# Reading a minibinder interface on Bud32

The binder covers a patch of the target where short strands lie beside a loop and a helix, with aromatic and charged side chains close together. The target is the tRNA A-37 threonylcarbamoyl transferase component Bud32 from Verrucomicrobiota, possibly just one domain of it.

Target sequence: MRDVKDTLRSLVRIGYDGRVWKTFRGPKADERFANEVRILRHLEERGCPFVPRLLESEPDQLRIVTSNCGQRVEHLSEDRAKQIFAELEAYGVRHDDAEVRNITYRASDGRFCVIDFEFATLLDGPST

Starting minibinder, 82 residues: GSEKGLSPMERIMRIRRRHLLRILRRKLRKRYPDASDEEIKKKMEFIQNNVGNVVLFLKRPHPQEEVEIAADVLIKEMEQLQ

Backbone model:
Amino acid sequence: MRDVKDTLRSLVRIGYDGRVWKTFRGPKADERFANEVRILRHLEERGCPFVPRLLESEPDQLRIVTSNCGQRVEHLSEDRAKQIFAELEAYGVRHDDAEVRNITYRASDGRFCVIDFEFATLLDGPST
Amino acid sequence: GSEKGLSPMERIMRIRRRHLLRILRRKLRKRYPDASDEEIKKKMEFIQNNVGNVVLFLKRPHPQEEVEIAADVLIKEMEQLQ
Repeated sequence: MRDVKDTLRSLVRIGYDGRVWKTFRGPKADERFANEVRILRHLEERGCPFVPRLLESEPDQLRIVTSNCGQRVEHLSEDRAKQIFAELEAYGVRHDDAEVRNITYRASDGRFCVIDFEFATLLDGPST
Repeated sequence: GSEKGLSPMERIMRIRRRHLLRILRRKLRKRYPDASDEEIKKKMEFIQNNVGNVVLFLKRPHPQEEVEIAADVLIKEMEQLQ
């Protein structure tokens, strides 16, 4: 297990199998955990191909395990970043922390991805 | 297949591949200024065979900025595998 991010708000680790382990901690950790789980499940139901898949959810430990969306991009124009986050809104989710640091490149399928949904908003209601 | 068997997408992907490889070679030469032409060629081959799915990337249109970023990530991932 290798640490990728260790902050007051979260611990992010990569397992030897490449899976991403994220533990929520600090202020409002339970709300941030619940929101990210809710958003990731919604995106999977809608078939969004450029976000992490939620593989495991451990409420007692405020921890999730997700698929790996690759490395964060270092630079991207604001216009292109806006387009990527707008594509997410077509799946009914507004990111609400729409910064370049939350965009990755996943080399396994050659796709730019969006991560970190702890502040995201669900836009569409139940319509089906 | 043959030239007669190439779909429009396959023809576009060949153009995009040539462009990506040209950018990748340029970045590798900047990254490894002491490397021989043969060493750069081997790095190019390693990336194409072992790092990411370049075919899936090439199926989509990308602005120049994204081709540059993809090349940077591919080189970084090659370095992490070696």

Nothing here is measured in a lab: structures and outcomes all come from computer prediction. Each variant is built on and compared with the template, meaning the best design so far.

## 1. E65Y+E66Y

Problem: Would E65Y+E66Y outcompete the template for the target?

Solution: No, it is predicted to lose badly. In the template, binder helix 4 uses E65 to hydrogen-bond with the backbone and side chain of target S77, and E66 to form a salt bridge with target R80. Tyrosines remove both charges and add bulk, which may explain why no reliable pose emerges.

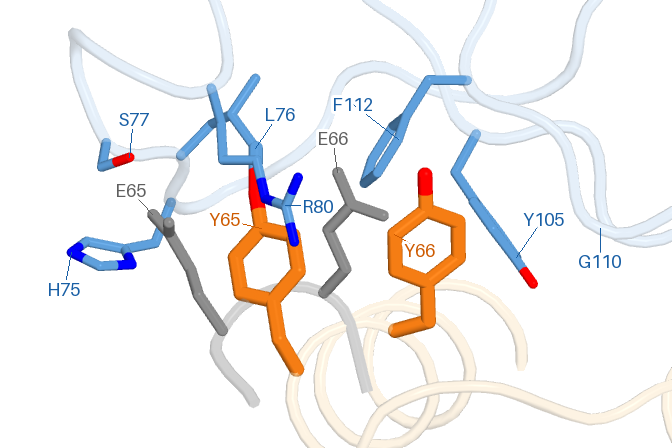
E65Y+E66Y near target S77, R80 and F112, with old side chains gray, new ones orange and target residues blue. Dashes in these pictures mark polar contacts in a single prediction; the text goes by what most predictions agree on, which may be fewer bonds.

## 2. I69L+L74M

Problem: Can I order I69L+L74M without worrying about losing binding?

Solution: No, predicted binding drops. On helix 4, binder I69 rests against target V73 and F112, while binder L74 grazes target A107. Both replacements stay hydrophobic, so shape may be at fault, but the variant's placement is too uncertain to tell.

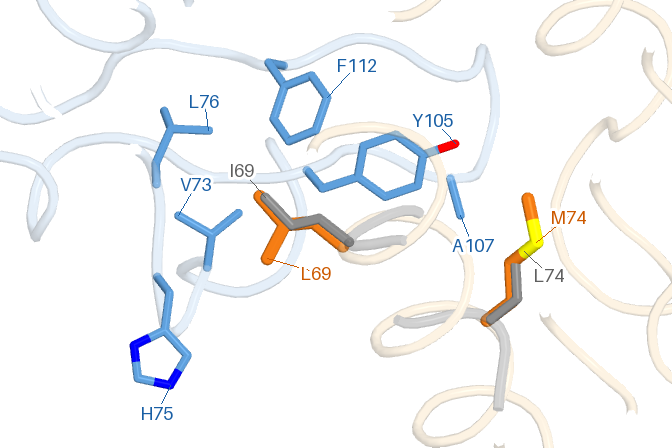
I69L+L74M near target V73, A107 and F112.

## 3. A70P+E77D

Problem: Is binding to the target worse or better with A70P+E77D?

Solution: Much worse, by prediction, and without a dependable pose. Binder A70 sits against target Y105, and binder E77 only brushes target Q71 and A107. Proline lacks the backbone hydrogen that a helix needs, so it may distort helix 4, although shortening the acid could also contribute.

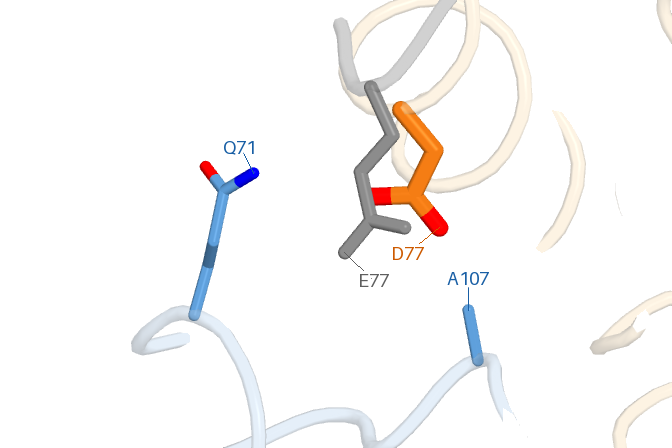
E77D, laid onto the template's pose, near target Q71 and A107.

## 4. E66V+I69A

Problem: Would E66V+I69A outcompete the template?

Solution: No, plausibly it would lose, and its modelled position is unclear. Valine cannot keep binder E66's salt bridge to target R80, and alanine offers target V73 and F112 less surface than binder I69 does. This pair cannot separate the two effects.

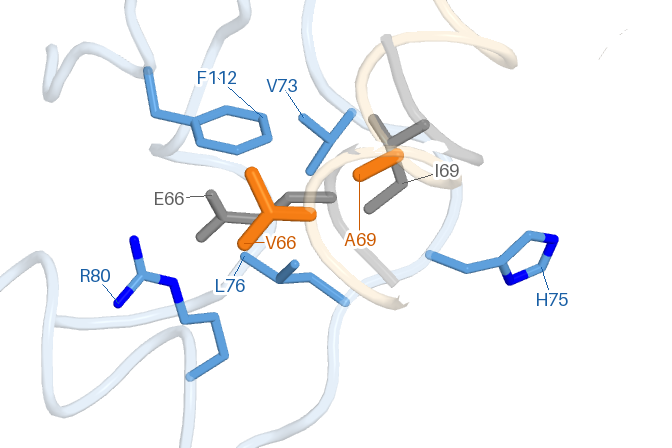
E66V+I69A near target V73, R80 and F112.

## 5. F57V+K76S

Problem: Can I order F57V+K76S without risking binding?

Solution: No, binding is expected to drop. Binder F57, on helix 3, lies against target Y105 and G110, whereas binder K76 hardly reaches target Q71 and E74. Both side chains shrink, but with no trustworthy pose the cause stays open.

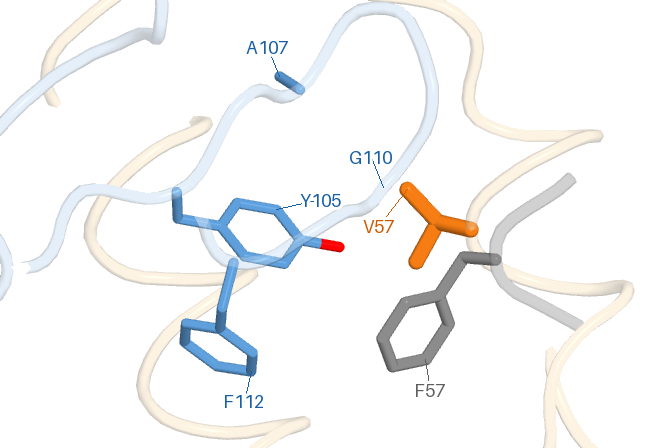
F57V near target Y105, G110 and F112.

## 6. P63F+A70G

Problem: Is binding worse or better with P63F+A70G?

Solution: Worse, in the prediction, with no settled pose. Binder P63 is a loop residue that skims target R80. Replacing it may loosen that loop, while glycine at binder 70 removes the methyl group facing target Y105 and tends to destabilize helices.

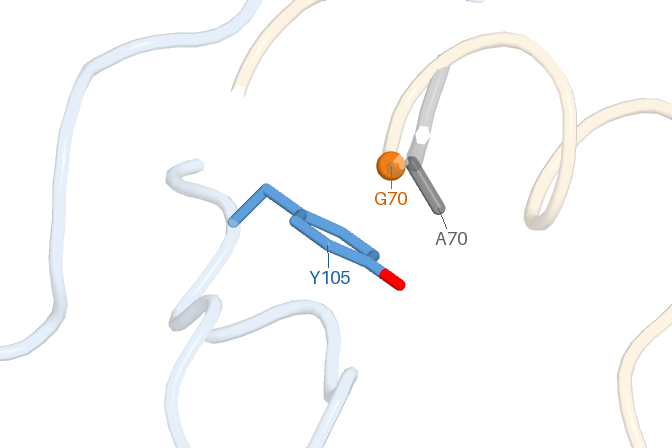
A70G beside target Y105.

## 7. F57S+E65Y

Problem: Would F57S+E65Y outcompete the template?

Solution: No, a heavy loss is predicted, and the binder cannot be placed with confidence. Serine removes the ring that meets target Y105, and tyrosine replaces the carboxylate that meets target S77. Both variants containing E65Y fare very poorly, casting suspicion on that shared mutation.

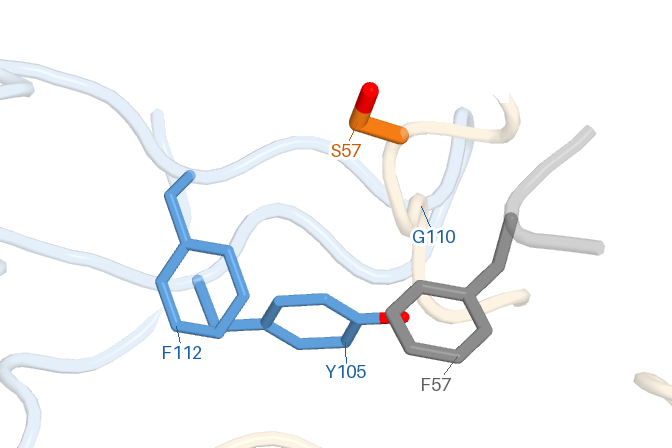
F57S, laid onto the template's pose, near target Y105, G110 and F112.

## 8. P8G+R29K

Problem: Can I order P8G+R29K without worrying about losing binding?

Solution: Yes, predicted binding improves greatly, and this becomes the template. Both positions lie in binder helix 1, and neither touches the target steadily before or after, so their contacts do not explain the gain.

The pose does shift. Binder V55 gains a backbone hydrogen bond to target Y105 and contact with D109, and binder L56 moves from target D109 to F112. Binder N53 loses its backbone bond to target A107, and binder F57 leaves target Y105.

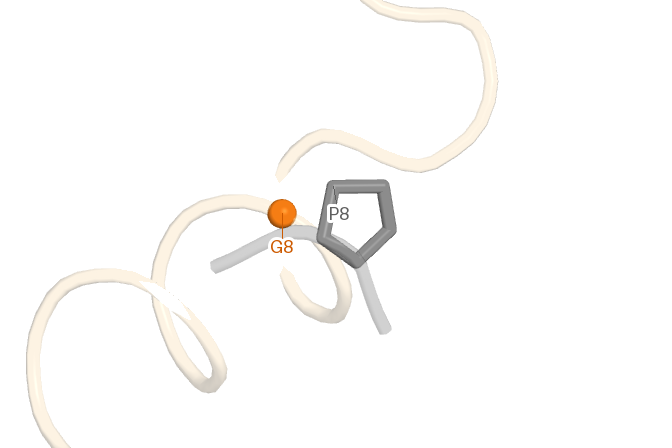
P8G, with the old binder laid onto the new pose and no target residue close enough to draw.

## 9. I69A+E77M

Problem: Is binding worse or better with I69A+E77M?

Solution: Better, as modelled, so both mutations join the template. Binder A69 keeps the isoleucine's contacts with target V73, L76 and F112 but gives up H75. Binder 77 moves from target Q71 to A107, a nonpolar partner suited to methionine. The earlier contacts of binder N53, L56 and F57 return.

A smaller residue 69 may let helix 4 sit closer, though neither mutation is tested alone. I69A also appears in losing variant 4, so its partner or the template evidently matters.

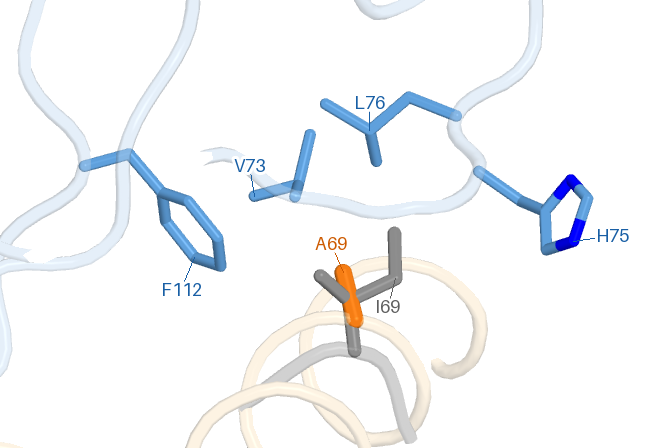
I69A near target V73, H75, L76 and F112.

## 10. F57S+K76F

Problem: Would F57S+K76F outcompete the template?

Solution: Plausibly not; the predictions look evenly matched, and the template stays. Binder S57 gives up packing on target Y105 but forms a backbone-to-backbone hydrogen bond with G110 and touches R111. Binder F76 settles against target Q71, which the lysine only grazes. New contacts may offset lost ones, so the ring at binder 57 looks dispensable in this setting.

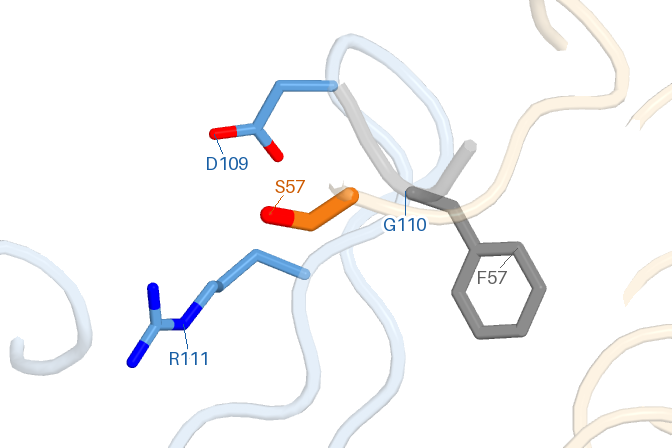
F57S, with the old binder laid onto the new pose, near target D109, G110 and R111.

## 11. E65L+A69L

Problem: Can I order E65L+A69L without risking binding?

Solution: No, computed binding falls sharply, leaving no reliable pose. Leucine at binder 65 cannot make the side-chain hydrogen bonds to target S77. At binder 69, it may crowd target V73, L76 and F112, where alanine fits.

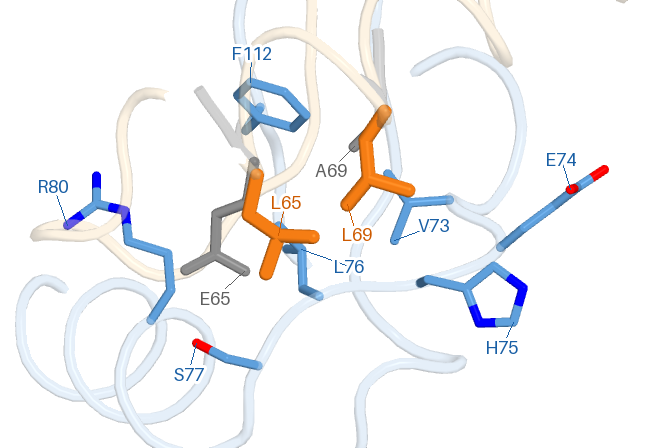
E65L+A69L, laid onto the template's pose, near target V73, L76, S77 and F112.

## 12. E66M+A70V

Problem: Is binding worse or better with E66M+A70V?

Solution: Worse, according to the prediction. Binder M66 still touches target R80 and F112 and reaches I84, but the salt bridge is gone. Binder V70 adds target F112 to its Y105 contact, while binder A69 loses target V73 and L76. The added hydrophobic contact apparently fails to repay the lost charge pair or the disturbed packing.

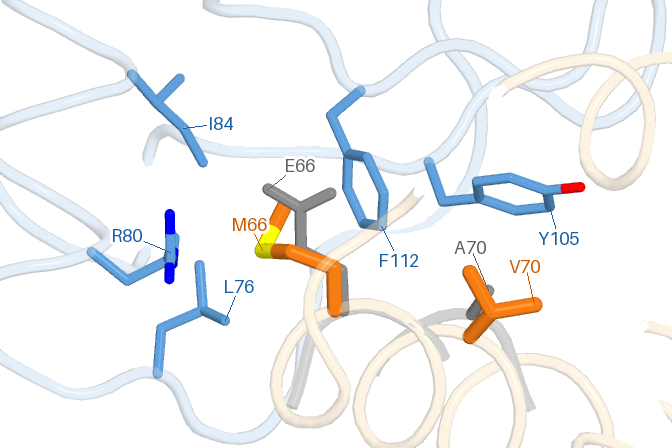
E66M+A70V near target R80, I84, Y105 and F112.

## 13. E3D+V55D

Problem: Would E3D+V55D outcompete the template?

Solution: Yes, it is predicted to win, and both mutations carry forward. Binder position 3 is in a loop and position 55 in helix 3. Neither holds a steady target contact in the template or the variant, so the contacts leave this improvement unexplained.

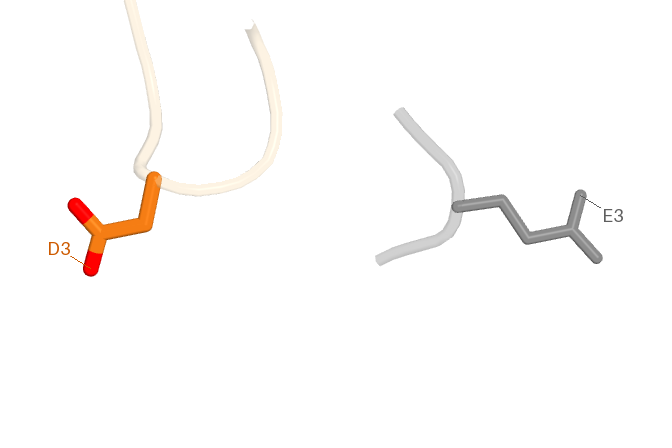
E3D, with the old binder laid onto the new pose and no target residue near enough to show.

## 14. V51L+L56A

Problem: Can I order V51L+L56A without worrying about losing binding?

Solution: Yes, predicted binding holds steady, and the template is retained. Binder loop residue 51 goes from no steady contact to brushing target A107. Binder A56 still meets target D109, suggesting that leucine's length is unnecessary there. Elsewhere, binder K76 loses a salt bridge to target E74, with no evident net cost.

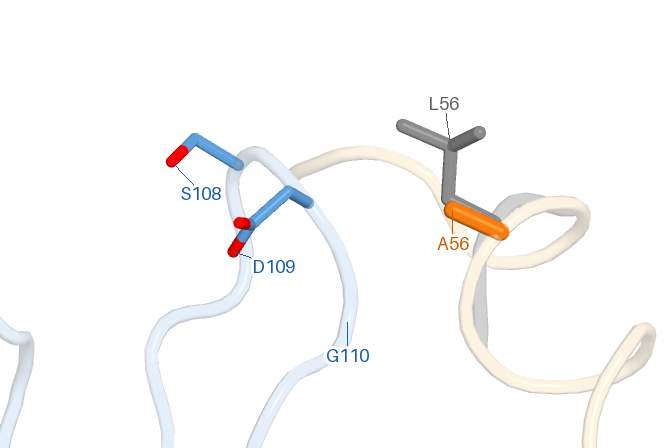
L56A near target S108, D109 and G110.

## 15. H62T+E65Q

Problem: Is binding worse or better with H62T+E65Q?

Solution: Far worse, as computed, with no credible pose. Binder loop residue H62 lies against target F112, and threonine may not reach it. Glutamine keeps binder E65's size and can still hydrogen-bond, so the charge beside target S77 may matter, although H62T could account for the drop.

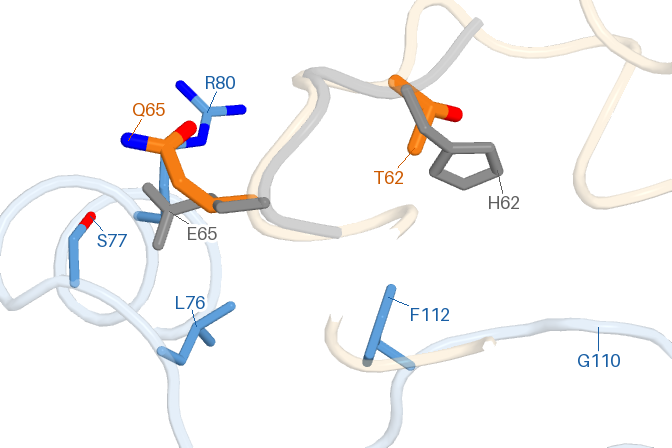
H62T+E65Q near target S77, R80 and F112.

## 16. R60W+A69I

Problem: Would R60W+A69I outcompete the template?

Solution: No, it is expected to lose by a wide margin, and its pose is uncertain. Tryptophan removes the like-charge pairing of binder loop residue R60 with target R111 but introduces a bulky ring. Isoleucine restores bulk against target V73 and F112. Crowding at either site could outweigh any relief from repulsion.

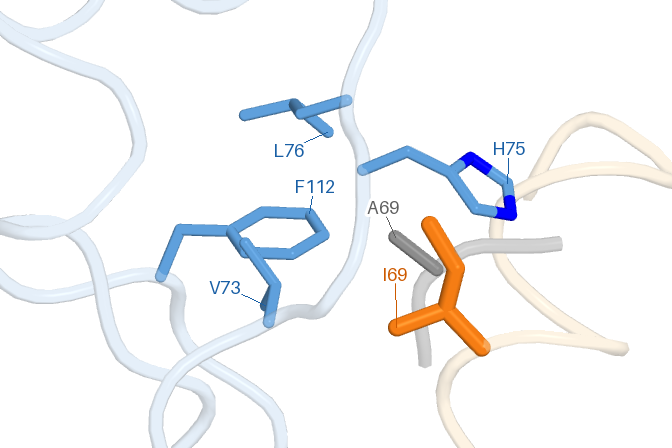
A69I near target V73, L76 and F112.

## 17. N53L+L56F

Problem: Can I order N53L+L56F without risking binding?

Solution: No, a large drop is predicted. Binder loop residue 53 loses its backbone-to-backbone hydrogen bond with target A107 and now only grazes it. Asparagine may favor a loop shape that leucine does not. Binder F56 still meets target D109, but binder H62 leaves target F112 and binder L74 leaves target Y105, hinting at wider disruption.

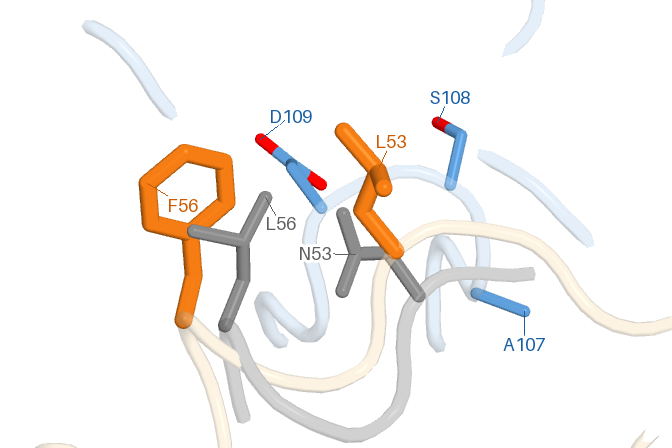
N53L+L56F near target A107, S108 and D109.

## The resulting design

Variant 13 is the overall best, carrying E3D+P8G+R29K+V55D+I69A+E77M. It is predicted to bind far better than the start, with a confidently modelled interface.

Final sequence: GSDKGLSGMERIMRIRRRHLLRILRRKLKKRYPDASDEEIKKKMEFIQNNVGNVDLFLKRPHPQEEVEAAADVLIKMMEQLQ

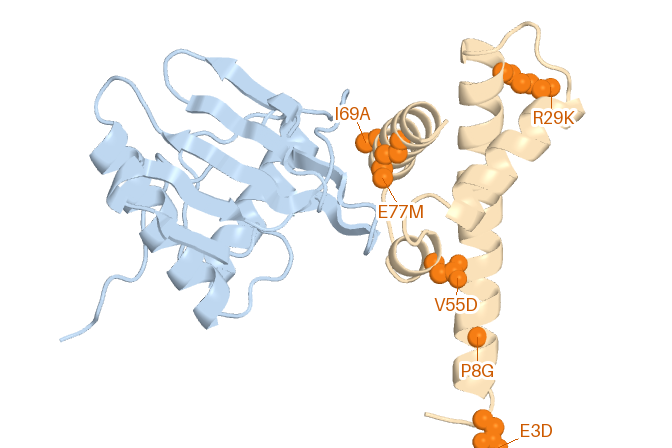
The final complex, with the target pale blue, the binder pale orange and side chains that differ from the start as orange spheres.

## What this target wants

Because mutations come in pairs, preferences at single positions are inferences. The predictions favor glutamate at binder 65, hydrogen-bonded to target S77, and at binder 66, paired with target R80. Every variant replacing either one loses.

Against target V73, Y105 and F112, they favor alanines at binder 69 and 70, supported by hydrophobic binder V73 and L74 on target Y105 and binder H62 on target F112. Beside target A107, they favor methionine at binder 77 and asparagine at binder 53 with its backbone hydrogen bond. Binder 56 and 57 can accept smaller side chains in some combinations.

The predictions argue against bulk at binder 69, proline, glycine or valine at binder 70, and trading polar anchors for hydrophobic contact. Positions without steady contacts also deserve testing, since the largest predicted gain comes from a pair of them.